Nanobody design against a Bacteroidota 4'-phosphopantetheinyl transferase domain

The starting design is a nanobody that meets its target, a 4'-phosphopantetheinyl transferase domain-containing protein from Bacteroidota, mainly through CDR3. All structures and outcomes here are computed rather than measured, with each mutation's effect inferred from how favorable the modelled interface looks.

Target sequence: MPISQIQKFEDGSILGLWRISETIDDLIPLAILTHDELEQLYKFKSATRQLHWLAWRALIHRIAPSSPFSLIYDNNGKPFPNDYSFQLSVSHSGNWASCLINPTHPVGLDIEAIQERVLKVKERFLSSEELEYFLSLGNDPLIFTILWSTKEAVFKYIGRKGVDIRQQIKIEPFSPLVSHTFYVNIRDNLNHNRLMLNWENIDDKYLIVYTL

Starting nanobody: QVQLQESGGGLVQAGGSLRLSCAASGNTSSIAFVGWYRQAPGKERELVASILDDGSTNYADSVKGRFTISRDNAKNTVYLQMNSLKPEDTAVYYCAARRGVYYFGRLIPRPNKIYWGQGTQVTVSS

Predicted structure:
């Protein structure tokens, strides 16, 4: 089924999920490609990459404002509509494509497979304080996949290269077993922000984390 | 708080060139996006070219290779060089600007903060 979920929020954000079951030929007309985008499609070497790229474009055109736009990337690799008429974040994994849009402020989202390999790299993305707290809840792939996705979602929200995700993105203590809403503190030399996020299971194998 | 003044429109034969100017005045210190839009009779306004504060540019497919957007920061002016003009380029051309907000050292255009100029007519005769 193409669109699996559309959720609208009070701040005007819209979250979309697409379970990819279509062929490439099915997706091309839905993605509303420019000439340059069509050329880029044929440069990808794998059908999986083509499917992901097409699916999230189709999803954005379905949920975004009705005004015509094309999609572009800035110098940090972050996507935008060409007229900057809304903010967006996209993510894909497995047979899932996702996007989050907002009419006024930046957003971030990340979808990930729940895998034990995240446990082998948790020291690379978590501070000592984060490790101490979250390990006390258990060395659980679900918990650490949520934390990894959180670092990715917030990194995309910031949209700037050179962010130290271990030290500048600090996840406040919470228990994923009882709470789906949680907070992150972002600090750099001149800025401090406290940001609210949600996480959700998509199915038994995937989760999504997104900014509110 | 930002005023935009277009100039440089007029009548030109097909294959000809024009250069449009968009001079910004008022509180210009945080303009993050400048776009040239056009509107032909009976059609919706469309973005044809844009430039960000970091100098990156974008173009509609219909004008790529023929139009060039550029900026002169000393004059607070954005230009649209239009070459190889076609009758279908006939439209009123509008300059628009979006102010931005700094997010972590980046100037991000605000989706709901856009200023428009009054427009300048471009007519391409066959």

Numbering is sequential along each chain, with no antibody scheme. In the binder's CDR3, Phe104 lies against the target's Tyr157, Ile158, Ile186 and Asn193, while Pro111 rests on target loops around Phe86 and Pro103. The binder's Phe33, Leu52, Arg98 and Pro109 gather around the target's Tyr84, and framework Lys64 forms a salt bridge with the target's Asp36. Each candidate is built on, and compared with, the best design so far, called the baseline.

The first candidate is R110N, at a CDR3 arginine with no steady target contact. Predicted binding is improved, and the mutation is kept. Asn110 only grazes the target's Thr104, but nearby the binder's Ile108 gains contact with target Phe80, and its Pro109 loses a backbone hydrogen bond to target Gln87. The benefit may come from how the loop settles.

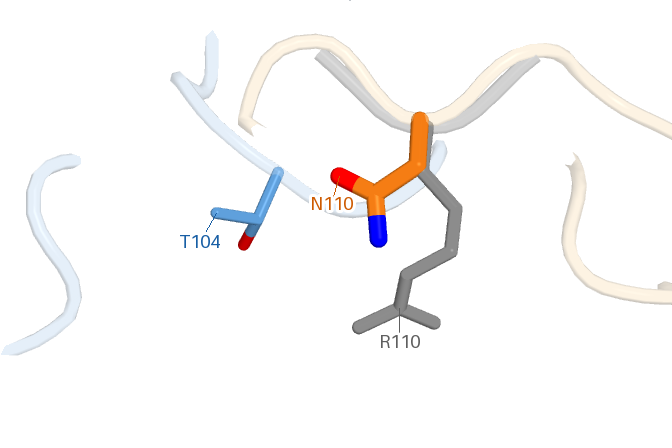
R110N beside the target's Thr104, with the old side chain in gray, the new one in orange and target residues in blue. Throughout, dashed lines are the polar contacts of just the one model drawn; the text follows the consensus of the predictions, so the two can differ.

L52P/Y103Q changes a CDR2 leucine touching the target's Tyr84 and a CDR3 tyrosine touching its His105 and Pro106. The result is a large predicted loss. Pro52 still meets Tyr84, while Gln103 retains only Pro106. Proline may strain CDR2, where the binder's Asp54 now sits near the like-charged target Asp74, or the missing aromatic ring may matter; the two cannot be separated.

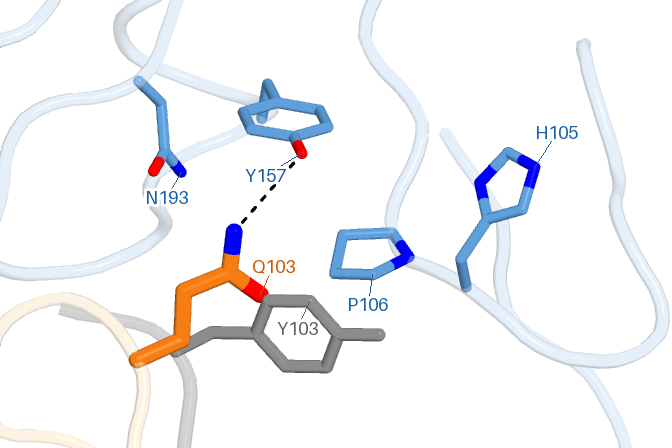
Y103Q with the target's His105, Pro106 and Tyr157.

I108V shortens the CDR3 isoleucine that leans on the target's Phe80. This candidate is predicted to bind worse. Val108 touches target Pro106 instead, and the binder's Arg98 loses its packing against target Tyr84. Valine is probably too small to fill this space as well.

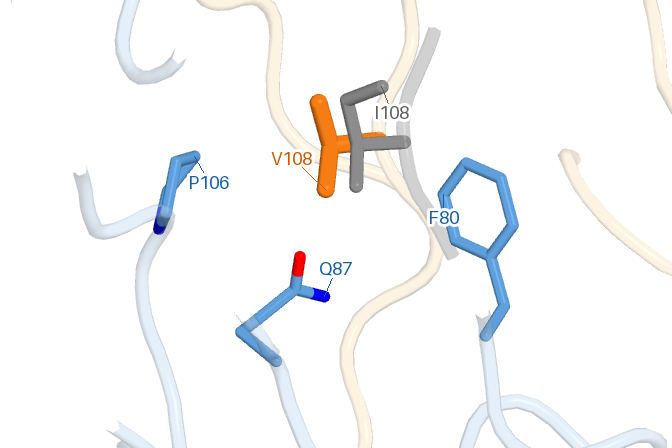
I108V among the target's Phe80, Gln87 and Pro106.

S56R/R106Q pairs a CDR2 serine lacking steady contacts with a well-connected CDR3 arginine. Arg106 forms a salt bridge with the target's Asp74, hydrogen bonds to its Gly159 backbone and touches its Asn76 and Arg160. Together the mutations give a predicted gain, and both join the baseline. Arg56 lies against target Asp74 and Asn75. Gln106 hydrogen bonds to target Asn76 and the Ile158 backbone, still touching Arg160. A neutral side chain may suit that positively charged neighbor, though this candidate alone cannot assign the credit.

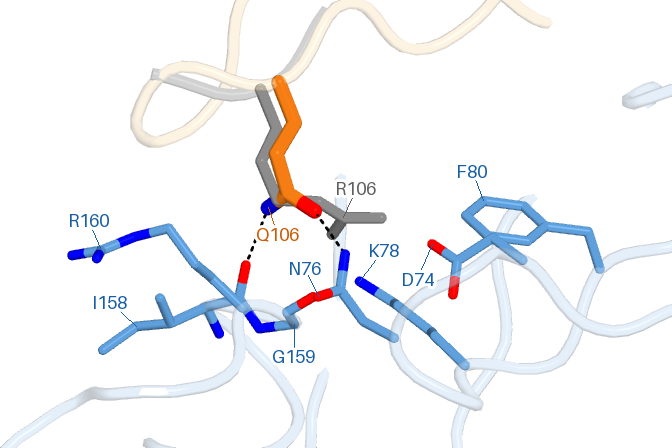
R106Q with the target's Asp74, Asn76, Ile158, Gly159 and Arg160.

R56S/F104V removes the new arginine from the target's Asp74 and Asn75, and replaces the phenylalanine lying against its Tyr157, Ile158, Ile186 and Asn193. Predicted binding is sharply reduced. Ser56 has no steady partner, Val104 reaches only target Asp188, and the binder's Gln106 loses its contacts. Valine seems too short for this largely hydrophobic patch, although either mutation could contribute.

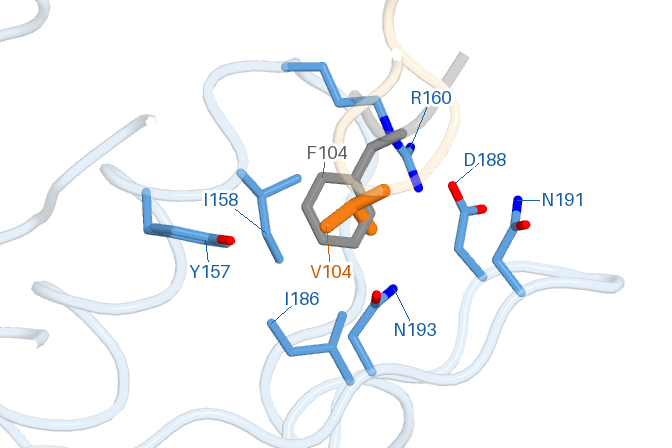
F104V facing the target's Tyr157, Ile158, Ile186, Asp188 and Asn193.

L107F enlarges a CDR3 leucine that makes no lasting contact with the target. It is predicted to destabilize the complex severely. The binder cannot be placed with confidence, so contacts offer no explanation. Possibly the leucine supports the loop's shape in a way the bulkier ring cannot.

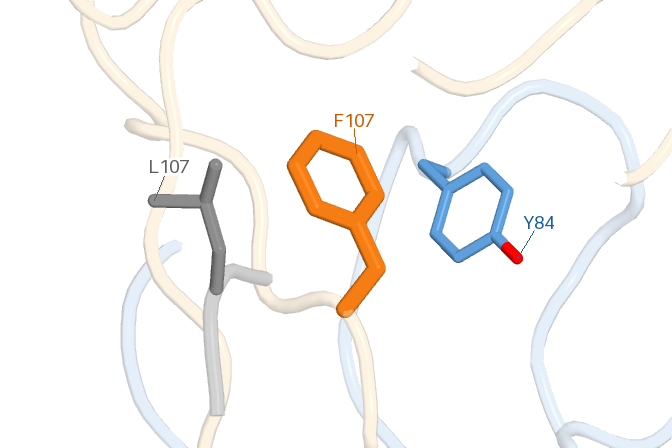
L107F near the target's Tyr84, with the variant laid onto the earlier design's pose.

R56A trims the CDR2 arginine that rests against the target's Asp74 and Asn75. Predicted binding is essentially unchanged, and the baseline keeps Arg56. Alanine makes no steady contact, so the arginine's contacts appear to add little.

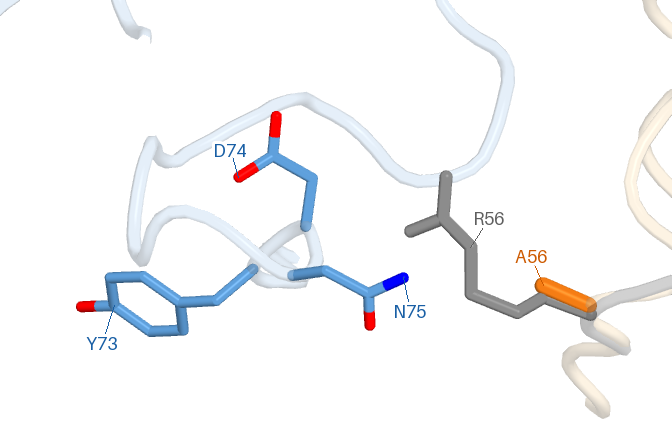
R56A beside the target's Tyr73, Asp74 and Asn75.

F104Y/N110R adds a hydroxyl to the ring on the target's Tyr157 and Ile158 patch, and restores arginine where Asn110 brushes target Tyr84 and Thr104. A predicted loss follows. Tyr104 keeps the hydrophobic contacts, touches target Asp188 and hydrogen bonds to target Asn193 and, through its backbone, Arg160. Arg110 merely skims Tyr84. The first candidate casts suspicion on the arginine, but this pair does not isolate it.

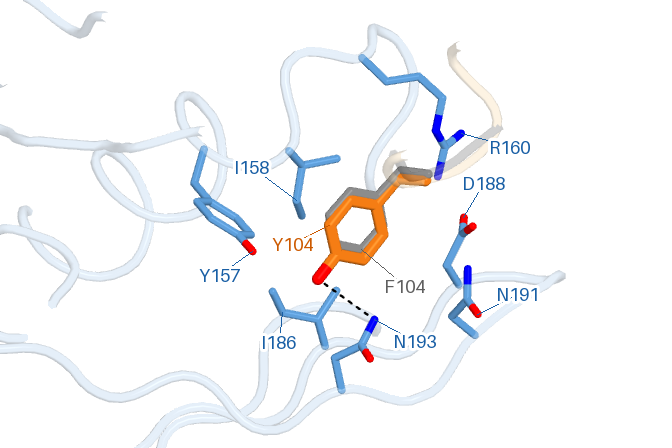
F104Y with the target's Tyr157, Ile158, Arg160, Ile186 and Asn193.

R56S, now alone, returns the arginine beside the target's Asp74 and Asn75 to serine. The candidate is predicted to bind about as well as the baseline, which stays as it is. Ser56 again has no steady contact. This points to R106Q as the source of the gain in S56R/R106Q, and to F104V as the source of the loss in R56S/F104V.

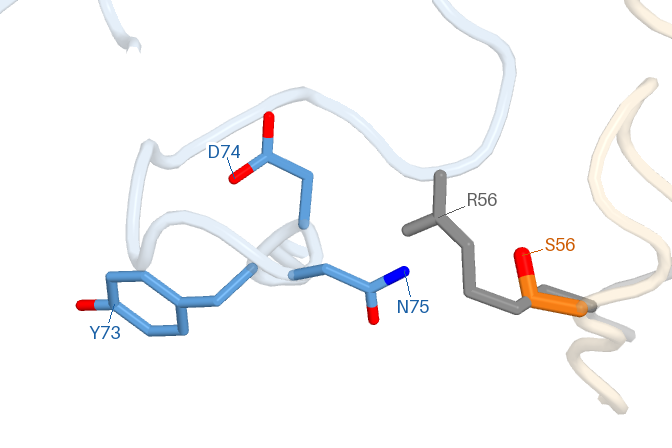
R56S beside the target's Tyr73, Asp74 and Asn75.

N112A replaces a CDR3 asparagine that sits against the target's Thr104. It is predicted to stabilize the complex and is carried forward. Ala112 only lightly touches target Pro103 and Thr104, so added contact does not explain the result. Perhaps the small side chain eases the fit of the neighboring binder Pro111.

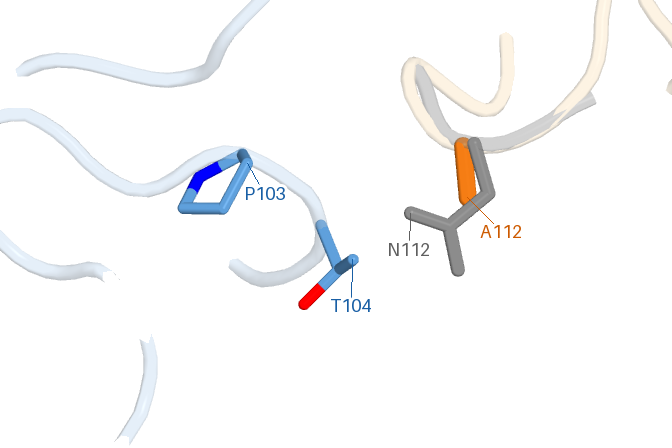
N112A next to the target's Pro103 and Thr104.

F104D puts an acid in place of the ring that covers the target's Tyr157, Ile158, Ile186 and Asn193. Predicted binding falls steeply. Of those partners Asp104 keeps only Ile158, and it lies close to the negative charge of target Asp188. Lost hydrophobic burial and charge repulsion probably both count.

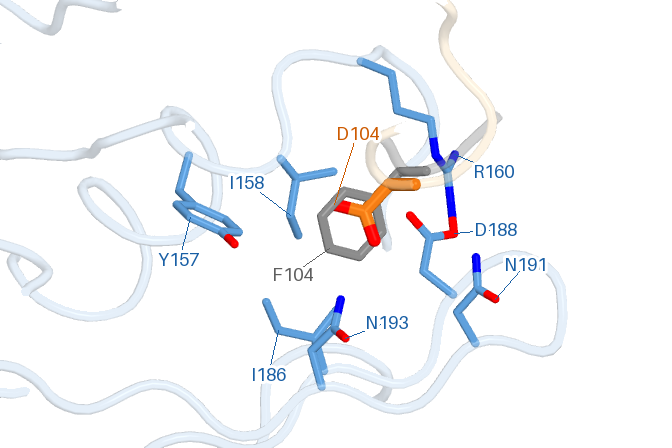
F104D with the target's Tyr157, Ile158, Ile186 and Asp188.

P109V changes the CDR3 proline resting on the target's Tyr84. The predicted loss is large. Val109 still touches Tyr84, but contacts shift elsewhere: the binder's Arg98 trades its hydrogen bond to the target's Asp83 backbone for a salt bridge, and framework Asp61 loses its bond to the target's His35 backbone. Proline restricts backbone rotation, and that likely helps hold the loop in shape.

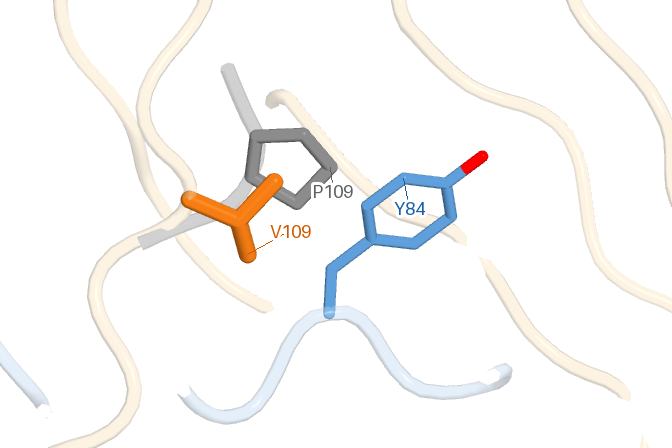
P109V against the target's Tyr84.

P111T replaces the proline nestled among the target's Ser85, Phe86, Pro103 and Thr104. This candidate is predicted to bind far worse. Thr111 gains hydrogen bonds to the target's Pro103 backbone but lets go of Phe86 and Thr104. The new bonds apparently cannot make up for the ring's fit and rigidity.

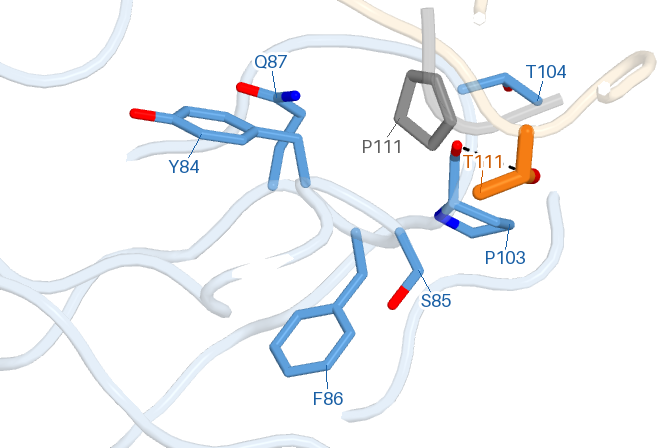
P111T among the target's Ser85, Phe86, Pro103 and Thr104.

Y103H exchanges the CDR3 tyrosine lying against the target's His105 and Pro106 for a smaller ring. The outcome is a predicted gain, and His103 enters the baseline. It keeps Pro106, gives up His105, and now both touches target Tyr157 and hydrogen bonds to its backbone. Histidine seems to offer a flat packing face with a ring nitrogen at the right reach.

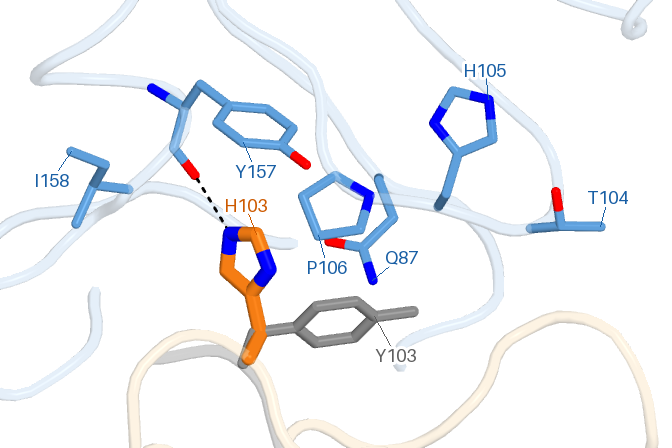
Y103H with the target's His105, Pro106 and Tyr157.

F104Y, this time by itself, alters the ring contacting the target's Tyr157, Ile158, Ile186, Asp188 and Asn193. Predicted binding holds about level, and Phe104 stays. Tyrosine preserves the three hydrophobic contacts and hydrogen bonds to Asn193, suggesting that the ring matters and the hydroxyl adds little. Although the baseline has since changed, N110R now looks the likelier cause of the loss in F104Y/N110R.

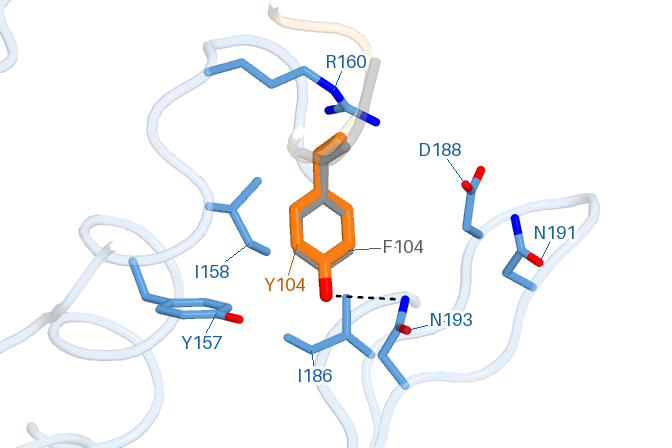
F104Y with the target's Tyr157, Ile158, Ile186 and Asn193.

F33Y modifies the CDR1 phenylalanine lying over the target's Asp83 and Tyr84. There is no appreciable predicted change, so the baseline stands. Tyr33 has the same partners, and its hydroxyl appears to be tolerated without finding a new one.

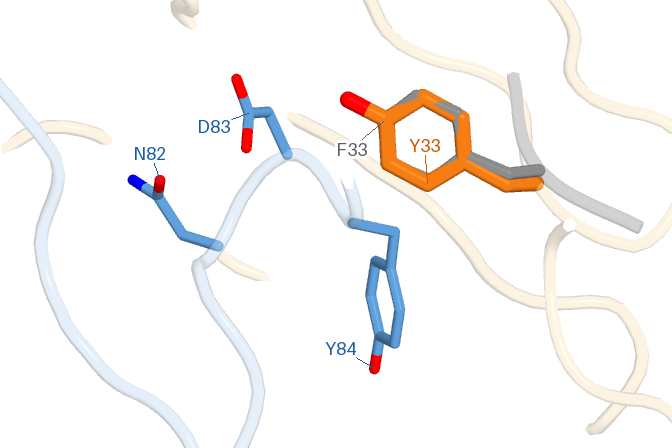
F33Y beside the target's Asn82, Asp83 and Tyr84.

I108L moves the branch point of the isoleucine that contacts the target's Phe80. Predicted binding is much the same, and Ile108 is retained. Leu108 makes only glancing contact with target Phe80, Gln87 and Pro106. Taken with the valine result, this suggests that side-chain size matters more than close packing against Phe80.

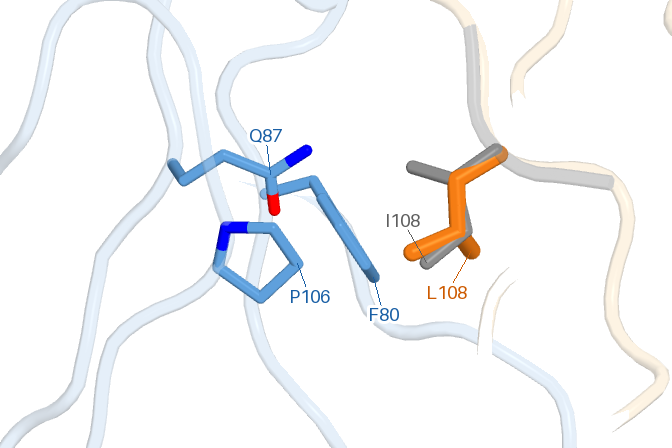
I108L among the target's Phe80, Gln87 and Pro106.

P111V swaps the proline touching the target's Ser85, Phe86, Gln87, Pro103 and Thr104 for a nonpolar residue of similar size. The complex is predicted to be strongly destabilized. Val111 loses Phe86 and Gln87, and the binder's Ile108 comes away from target Phe80. With threonine also faring badly, the site seems to need proline's shape and backbone constraint.

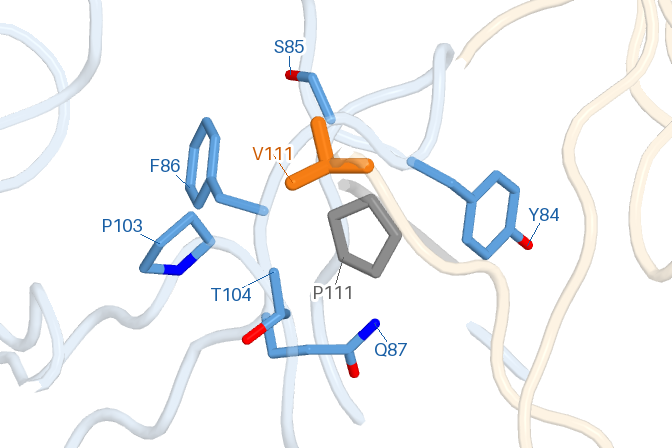
P111V among the target's Ser85, Phe86, Gln87, Pro103 and Thr104.

The best design carries S56R/Y103H/R106Q/R110N/N112A. It is predicted to bind far better than the starting nanobody, with a confidently modelled interface.

Final nanobody: QVQLQESGGGLVQAGGSLRLSCAASGNTSSIAFVGWYRQAPGKERELVASILDDGRTNYADSVKGRFTISRDNAKNTVYLQMNSLKPEDTAVYYCAARRGVYHFGQLIPNPAKIYWGQGTQVTVSS

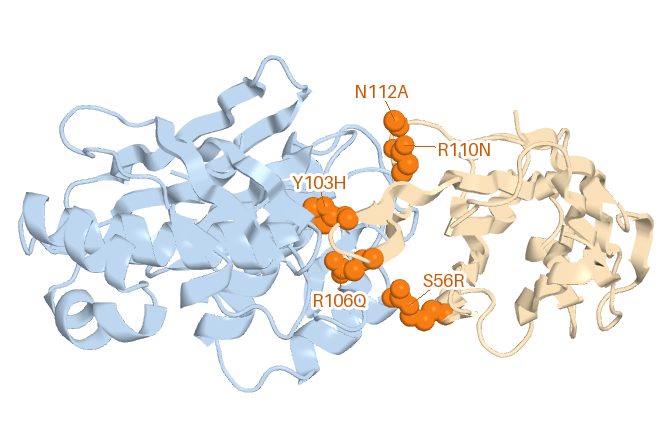
The whole final complex, with the target in pale blue, the binder in pale orange and the side chains that differ from the start as orange spheres.

The predictions favor a binder whose CDR3 sets an aromatic ring, phenylalanine or tyrosine, at position 104 against the target's Tyr157, Ile158 and Ile186. They favor proline at binder positions 109 and 111, meeting target Tyr84 and the surface around Phe86 and Pro103. Histidine at 103 and glutamine at 106 supply hydrogen bonds to the target's backbone at Tyr157 and Ile158. Elsewhere on the binder, the preferences are leucine at 107, isoleucine or leucine at 108, asparagine over arginine at 110, and alanine over asparagine at 112. Position 33 accepts phenylalanine or tyrosine, and 56 accepts arginine, alanine or serine.

The predictions argue against a small or acidic residue at binder position 104, phenylalanine at 107, valine at 108, replacing either CDR3 proline, and the L52P/Y103Q pair. Extra hydrogen bonds or salt bridges do not appear to compensate when the loop loses its fit.